The target is a Staphylococcus protein of the universal stress protein family: MYNNILLAYDFDNSFTNVPKEIESLAAGRDNVTVTLYNVISEAELQSSVRYNNKHLEDIAEEKEHQLHPFIEELEATGVSVNVKFSSGPIKQTLLKELKDSAYDIIVMSNKRDKANLGNVLGNVTHKIANSAEIPVLIIK

The starting binder is an antibody Fv: VH: QVQLVQSGAEVKKPGASVKVSCKAFGYIPPRSLAHWVRQAPGQGLEWVGWISMKYDLIRYAQKFQGRVTMTRDTSISTAYMELSRLRSDDTAVYYCARTDRDYSTYALFYWGQGTMVTVSS VL: DIQMTQSPSSVSASVGDRVTIACQASQSIRSGLNWYQQRPGKAPQLLIYKASTLHSGVPSRFSGSGSGTDFTLTINSLQPEDFATYYCQQSFSESSTFGGGTKLEIK

Computed backbone of the complex, before any changes:
């Protein structure tokens, strides 16, 4: 059923409700794998190099460190978690990942963590919902 | 004592592909990058790209985009480079090289012995 | 890509001489410059990283200097084993680049 889950993570939205929904999708099965996936945008890379003198591998390490409590929370539901990063334009890179690997469902969060930012996150969610050829679950 | 051992020399015809392996022996930090650098006979060093052994992140030199694929298998400490649609000017020694604990410099601390790839009709 | 221009392309020198090799970047690379030595038929070996830091085991007669766009490798009191080809490499950007090399030959 839903054995191979792509969890598209972004750091500007809240994912606090996601582990519970992942547990529900897994339904007590022990063959469920979640790929926790984040695209490091070119803008993010340029900013990190310019202000912090950090490169792509540094950014990935910092993000994985930030994700550790969330990964532990996901693993506590009984699923296997793989962490994966890519770099490039967010929408195109995410769509390519969906084509290149056999995922059963993509999970996204639309719950804003910060009050003031604009349509970029909404644009990614809209593009994926319109373009993905697999089920899309948007958690609020 | 770190040692990088590459696969053996290859002779290929134009249009073929080649896949070169590079196995690491000894301890290298998990965040080490695996770089590929080639050298045509009598020429200088030319950077091909790198792959992150830990995160599978990749960068290719623009010249090789669309023809090169880098992969890795962390269970056997091995990096791979595959170059497709070979032509005679791809004849070169292909080196693998690895960064070390201070990956922020991206300096190449460890080098393999090189793999000669000859492309001739 | 950041271009690296290395000069001279070759130099002839005698044992005991002081030799200077230059490397220039097309844009600032701060201190993200490394130097390698390659003996004939051998893989390159790291000499200097971060512009001026000697790699472990490299003799103190080698030194590196510079930042931004202009960098120098200096070899004081050349030894017979120093006759090789030398390359600079920028590792500032995600897409690394090598200089064209400087062949150091015995007079």
């Amino acid at each position: 059923m839903y054995n191979n889950i792509l969890l598209a993570y972004d750091f500007d939205n809240s994912f606090t409700n996601v582990p519970k929904e992942i547990e529900s999708l897994a339904a007590g099965r022990d063959n469920v794998t979640v790929t926790l996936y984040n695209v490091i945008s070119e803008a993010e890379l340029q900013s990190s190099v310019r202000y912090n003198n950090k490169h792509l591998e540094d950014i990935a390490e910092e993000k994985e460190h930030q994700l550790h409590p969330f990964i532990e929370e996901l693993e506590a539901t009984g699923v296997s978690v793989n962490v994966k990063f890519s770099s490039g334009p967010i929408k195109q890179t995410l769509l390519k990942e969906l084509k290149d690997s056999a995922y059963d469902i993509i999970v996204m969060s639309n719950k804003r963590d910060k009050a003031n930012l604009g349509n970029v996150l909404g644009n990614v969610t809209h593009k994926i919902a319109n373009s993905a050829e697999i089920p899309v679950l948007i958690i609020k | 004592q770190v040692q990088l051992v590459q696969s053996g020399a290859e002779v290929k015809k134009p249009g073929a592909s080649v896949k070169v392996s590079c196995k690491a022996f000894g301890y290298i930090p998990p965040r080490s990058l695996a770089h590929w650098v080639r050298q045509a006979p009598g020429q200088g060093l030319e950077w091909v790209g790198w792959i992150s052994m830990k995160y599978d992140l990749i960068r290719y030199a623009q010249k090789f985009q669309g023809r090169v694929t880098m992969t890795r298998d962390t269970s056997i400490s091995t990096a791979y480079m595959e170059l497709s649609r070979l032509r005679s000017d791809d004849t070169a020694v292909y080196y693998c090289a690895r960064t070390d604990r201070d990956y922020s410099t991206y300096a190449l601390f460890y080098w393999g012995q090189g793999t000669m790839v000859t492309v001739s009709s | 890509d950041i271009q690296m221009t290395q000069s001279p392309s070759s130099v002839s020198a005698s044992v005991g001489d002081r030799v200077t090799i230059a490397c220039q970047a097309s844009q600032s690379i701060r201190s993200g410059l490394n130097w390698y030595q390659q003996r004939p038929g051998k893989a390159p070996q790291l000499l200097i990283y971060k512009a001026s830091t000697l790699h472990s085991g490299v003799p103190s007669r080698f030194s590196g200097s510079g930042s931004g766009t202009d960098f120098t490798l200096t070899i004081n009191s050349l030894q017979p084993e120093d006759f090789a080809t030398y390359y600079c490499q920028q590792s500032f950007s995600e897409s690394s680049t090598f200089g064209g090399g400087t062949k150091l030959e015995i007079k």

Residues are numbered sequentially along each chain. H: and L: mark the binder's heavy and light chains, and target residues carry no prefix. Nothing here is measured: all structures and outcomes are computed.

The site centres on an acidic helix bearing Leu56, Glu57, Asp58, Ala60, Glu61 and Glu64. Nearby lie a strand carrying Phe85 and Ser86, the loop residue His55, and the helical residues Leu45 and Val49. The heavy chain covers the acidic helix and the strand, while the light chain sits around His55. Each candidate is compared with the running best, initially the starting binder.

What's the binding verdict on H:K54R?

Result: Indifferent, with no real change predicted. In CDR-H2, H:Lys54 forms a salt bridge with Glu64, and arginine does the same. Either positive side chain seems to serve, and the lysine stays.

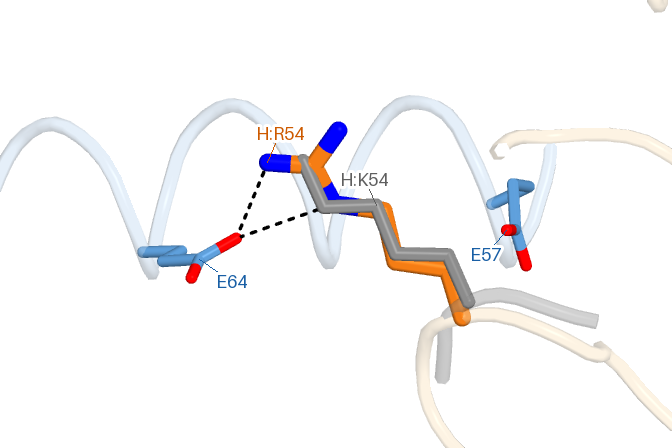
H:K54R beside Glu57 and Glu64, with the old side chain gray, the new one orange and target residues blue. Throughout, dashed lines are the polar contacts of just the one model drawn; the text follows the consensus of the predictions, so the two can differ.

Will the target be bound less tightly after H:Y55E?

Result: Yes, far less tightly, by prediction. H:Tyr55 of CDR-H2 lies against Glu57, Ala60, Glu61, Glu64 and Phe85 and hydrogen-bonds to Glu64. The variant cannot be placed reliably on the target. Glutamate probably both forfeits the ring's packing and brings a repelling charge to the acidic helix.

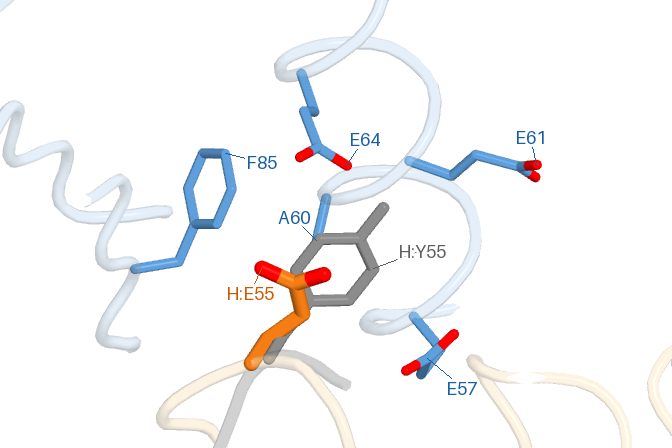
H:Y55E laid onto the earlier design's pose, among Glu57, Ala60, Glu61, Glu64 and Phe85.

Following H:Y55F and L:E94G, how does the binder compare with the running best?

Result: It is predicted to bind far worse, with no dependable pose. Phenylalanine keeps the ring but lacks the hydroxyl for bonding to Glu64. In CDR-L3, glycine removes the side chain of L:Glu94, which rests on Leu45, His55 and Leu56 and hydrogen-bonds to His55 and the Leu56 backbone. Either loss, or both, could be responsible.

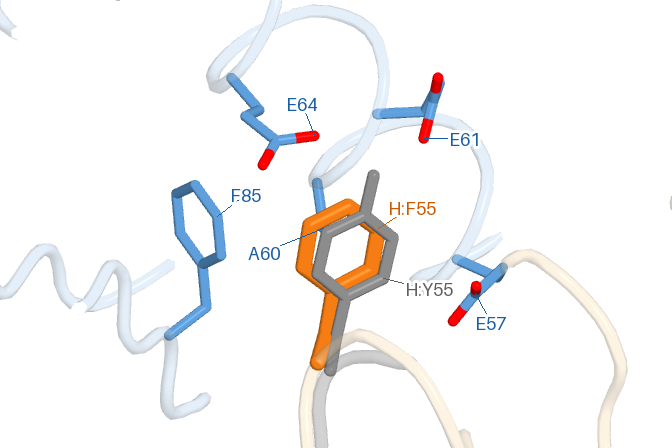
H:Y55F with target Glu57, Ala60, Glu61, Glu64 and Phe85.

Would the variant with H:R31Q and H:S52R bind less well than the running best?

Result: Yes, it is expected to bind much less well. H:Arg31 of CDR-H1 forms salt bridges with Glu57, Asp58 and Glu61, and H:Ser52 of CDR-H2 hydrogen-bonds to Glu57. The new contacts are too uncertain to describe. Arginine may be too bulky for the serine's place, though the paired mutations cannot be judged separately.

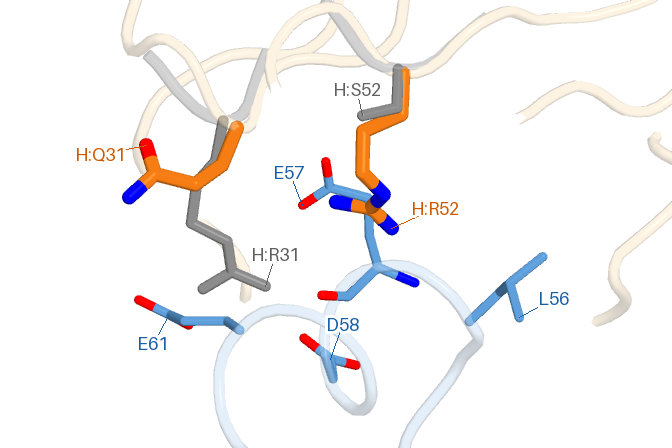
H:R31Q and H:S52R laid onto the earlier design's pose, near Leu56, Glu57, Asp58 and Glu61.

What's the verdict on L:E94Y?

Result: Unfavorable, with much weaker predicted binding. No trustworthy arrangement of the complex emerges. A rigid aromatic ring plausibly cannot reproduce the way glutamate fits against Leu45 while bonding to His55 and the Leu56 backbone.

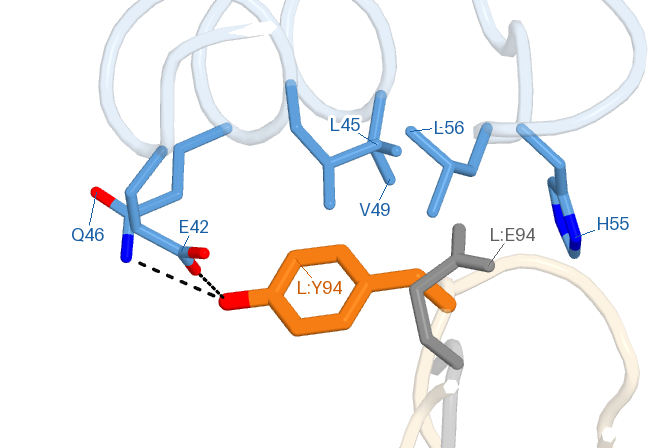
L:E94Y with target residues including Leu45, Val49, His55 and Leu56.

Will the target be held less tightly after H:R31N?

Result: No, more tightly in the prediction, and this candidate becomes the running best. The arginine's salt bridges go, as does its hydrogen bond to the Glu57 backbone. H:Asn31 still leans on Glu57 and hydrogen-bonds to Glu61. The contacts alone do not explain the gain, but a short polar side chain may cost less to hold in place than a long, flexible one.

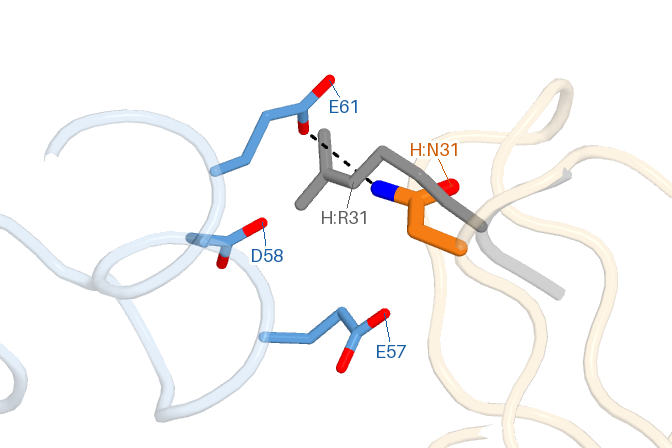
H:R31N beside target Glu57, Asp58 and Glu61.

Following H:L57F and H:D100N, how does binding compare with the running best?

Result: It is computed to be better, and both mutations are carried forward. In CDR-H2, H:Leu57 touches Leu56, Phe85 and Ser86; phenylalanine keeps these and reaches Ala60 too. Neither H:Asp100 nor H:Asn100, in CDR-H3, has a lasting contact with the target. Elsewhere, H:Trp50 leaves Leu56, H:Lys54 loses its salt bridge to Glu64, and H:Tyr55 stops packing against Glu64 but keeps the hydrogen bond.

The larger ring may fill the space between helix and strand better, and removing a negative charge may suit an acidic site. Neither mutation can be credited alone.

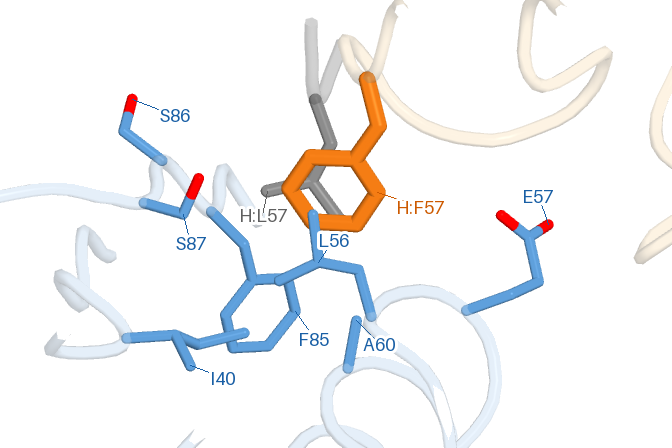
H:L57F with target residues including Leu56, Ala60, Phe85 and Ser86.

Would the H:Y55M variant bind less well than the running best?

Result: Yes, far less well, as modelled. Methionine still touches Glu57 and Ala60 but loses Phe85 and the hydrogen bond to Glu64. The binder shifts, giving up H:Asn31's packing against Glu61, H:Tyr106's hydrogen bond to Asp58 and L:Glu94's bond to the Leu56 backbone. This suggests that the tyrosine helps position both chains.

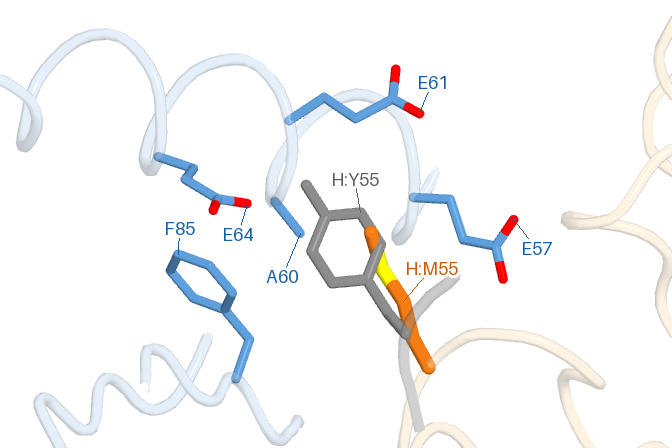
H:Y55M among target Glu57, Ala60, Glu61, Glu64 and Phe85.

What's the binding verdict on H:Y55L?

Result: Unfavorable, with far weaker binding expected. The binder's placement becomes uncertain. Leucine is hydrophobic, but it offers neither tyrosine's flat ring against Phe85 nor a hydrogen bond to Glu64, so hydrophobicity alone appears insufficient.

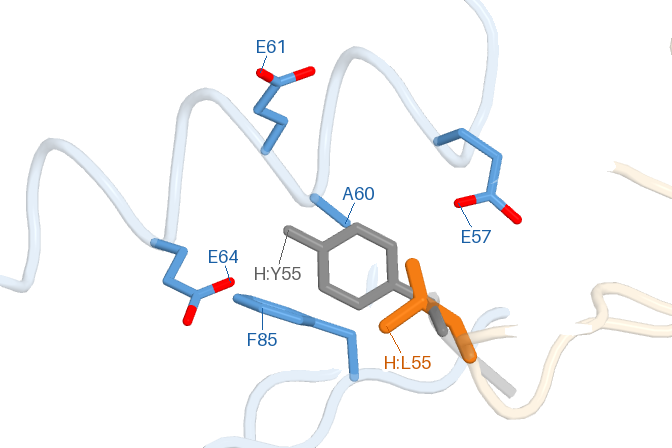
H:Y55L near target Glu57, Ala60, Glu61, Glu64 and Phe85.

Will the target be bound less tightly after L:E94K?

Result: Yes, the predicted hold is far looser, and no reliable pose is found. A positive charge might seem attractive for an acidic target, but this position meets Leu45, His55 and Leu56. Lysine cannot accept hydrogen bonds as glutamate does, which may matter more here than overall charge.

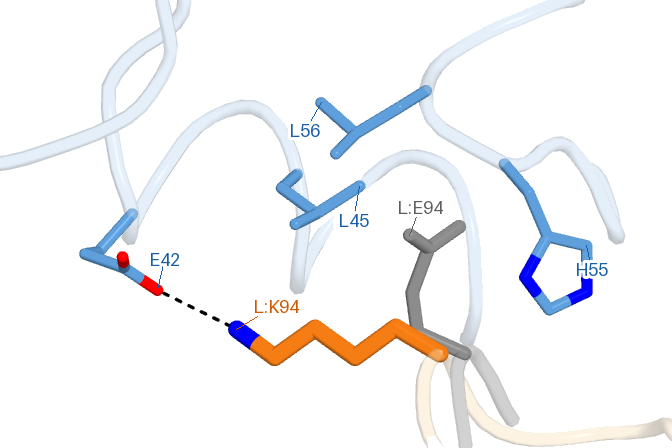
L:E94K beside target Glu42, Leu45, His55 and Leu56.

Following H:S52T and H:Y55K, how does the binder compare with the running best?

Result: It is predicted to bind much worse, and its contacts are unresolved. Threonine adds a methyl group where serine bonds to Glu57, while lysine removes the ring lying on Glu57, Ala60 and Phe85. The single mutations of H:Tyr55 make its loss a likely cause, leaving threonine's effect unknown.

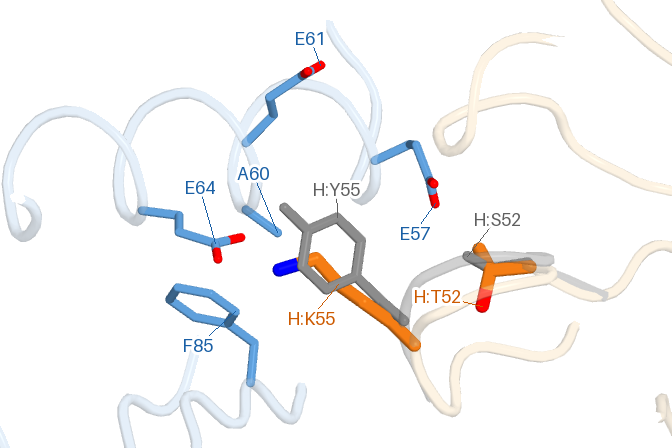
H:S52T and H:Y55K laid onto the earlier design's pose, with Glu57, Ala60, Glu61, Glu64 and Phe85.

Would the variant with H:F57T and L:S91Y bind less well than the running best?

Result: Yes, computed binding is far poorer, with no convincing pose. Threonine is probably too small to span Leu56, Ala60, Phe85 and Ser86 as H:Phe57 does. L:Ser91 in CDR-L3 only grazes His55, and a tyrosine there might crowd it. Their shares in the loss cannot be separated.

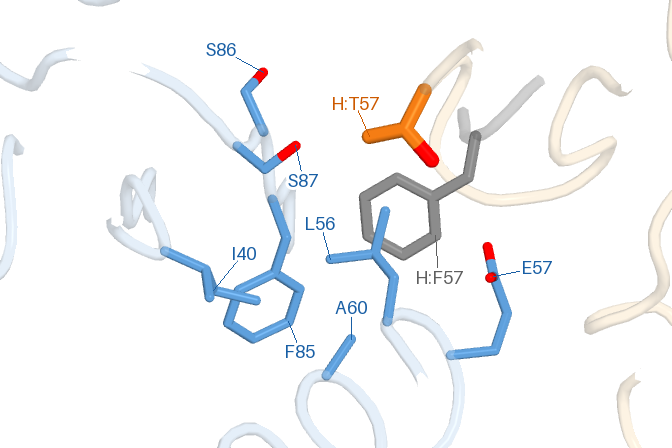
H:F57T with target residues including Leu56, Ala60, Phe85 and Ser86.

What's the verdict on H:F57V together with L:E94F?

Result: Unfavorable, with much weaker modelled binding and no settled position on the target. Valine shortens the hydrophobic reach between Leu56 and Phe85, and phenylalanine cannot make L:Glu94's side-chain hydrogen bonds. The outcome echoes L:E94Y, so it says little about valine itself.

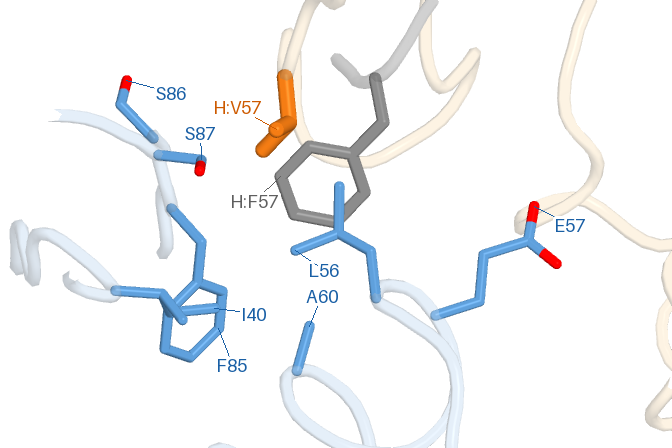
H:F57V near target residues including Leu56, Ala60, Phe85 and Ser86.

Will the target be held less tightly after H:S104G?

Result: No, it is predicted to be held more tightly, making this the running best. Neither serine nor glycine at this CDR-H3 position contacts the target consistently, and L:Glu94 loses its hydrogen bond to His55. The contacts do not account for the gain; glycine may let the loop adopt a more suitable shape.

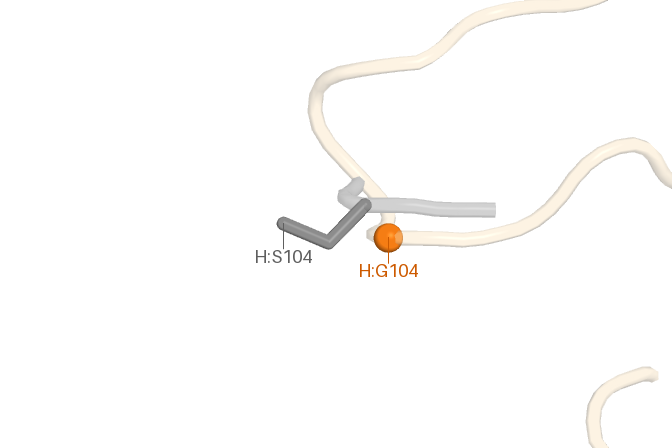
H:S104G, with no target residue close enough to be drawn.

Following L:S93N and L:E94L, how does binding compare with the running best?

Result: It is predicted to be worse. In CDR-L3, L:Ser93 brushes His55, and asparagine lightly touches Val49 as well. L:Leu94 preserves the packing against Leu45, His55 and Leu56 but loses the hydrogen bond to the Leu56 backbone, while H:Asn31 comes away from Glu57. The missing bond is a plausible cause, though the leucine is not tested alone.

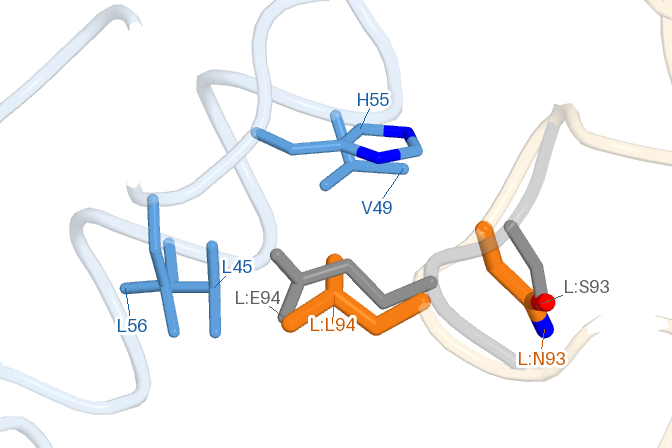
L:S93N and L:E94L beside target Leu45, Val49, His55 and Leu56.

The best design of the series carries H:R31N, H:L57F, H:D100N and H:S104G, and is predicted to bind far better than the start: VH: QVQLVQSGAEVKKPGASVKVSCKAFGYIPPNSLAHWVRQAPGQGLEWVGWISMKYDFIRYAQKFQGRVTMTRDTSISTAYMELSRLRSDDTAVYYCARTNRDYGTYALFYWGQGTMVTVSS VL: DIQMTQSPSSVSASVGDRVTIACQASQSIRSGLNWYQQRPGKAPQLLIYKASTLHSGVPSRFSGSGSGTDFTLTINSLQPEDFATYYCQQSFSESSTFGGGTKLEIK

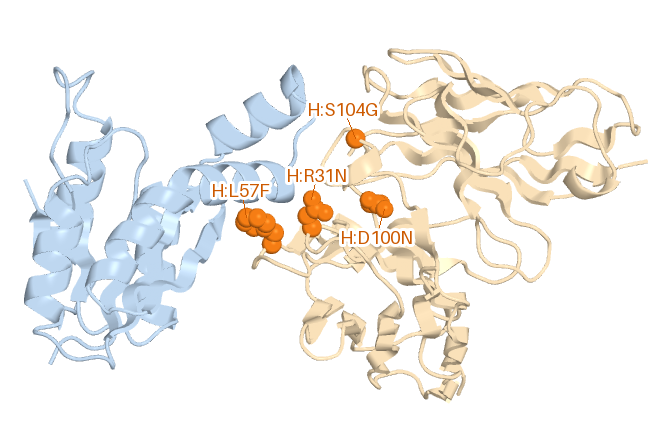
The whole final complex, with the target pale blue, the binder pale orange and side chains that differ from the start as orange spheres.

Against this target, the predictions favor aromatic residues in CDR-H2 that span helix and strand. H:Tyr55 lies on Glu57, Ala60 and Phe85 and bonds to Glu64, and H:Phe57, adopted alongside H:Asn100, reaches from Leu56 and Ala60 to Phe85 and Ser86. Small polar residues suit the neighboring acids, with H:Asn31 bonding to Glu61 and H:Ser52 to Glu57. In the light chain, the predictions favor L:Glu94, which combines packing against Leu45, His55 and Leu56 with a hydrogen bond to the Leu56 backbone.

Around this core, the confidently modelled final complex has salt bridges from H:Lys54 to Glu61, H:Asp56 to Lys84 and H:Arg101 to Asp58. H:Tyr106 and L:Phe92 engage His55, and glycine is preferred to serine at H:104 despite making no steady contact.

The predictions argue against replacing H:Tyr55 or L:Glu94. Less certainly, since the evidence comes from paired mutations, they also disfavor shrinking H:Phe57 or enlarging H:Ser52. Acidic as the site is, they appear to reward fit and well-placed hydrogen bonds more than positive charge alone.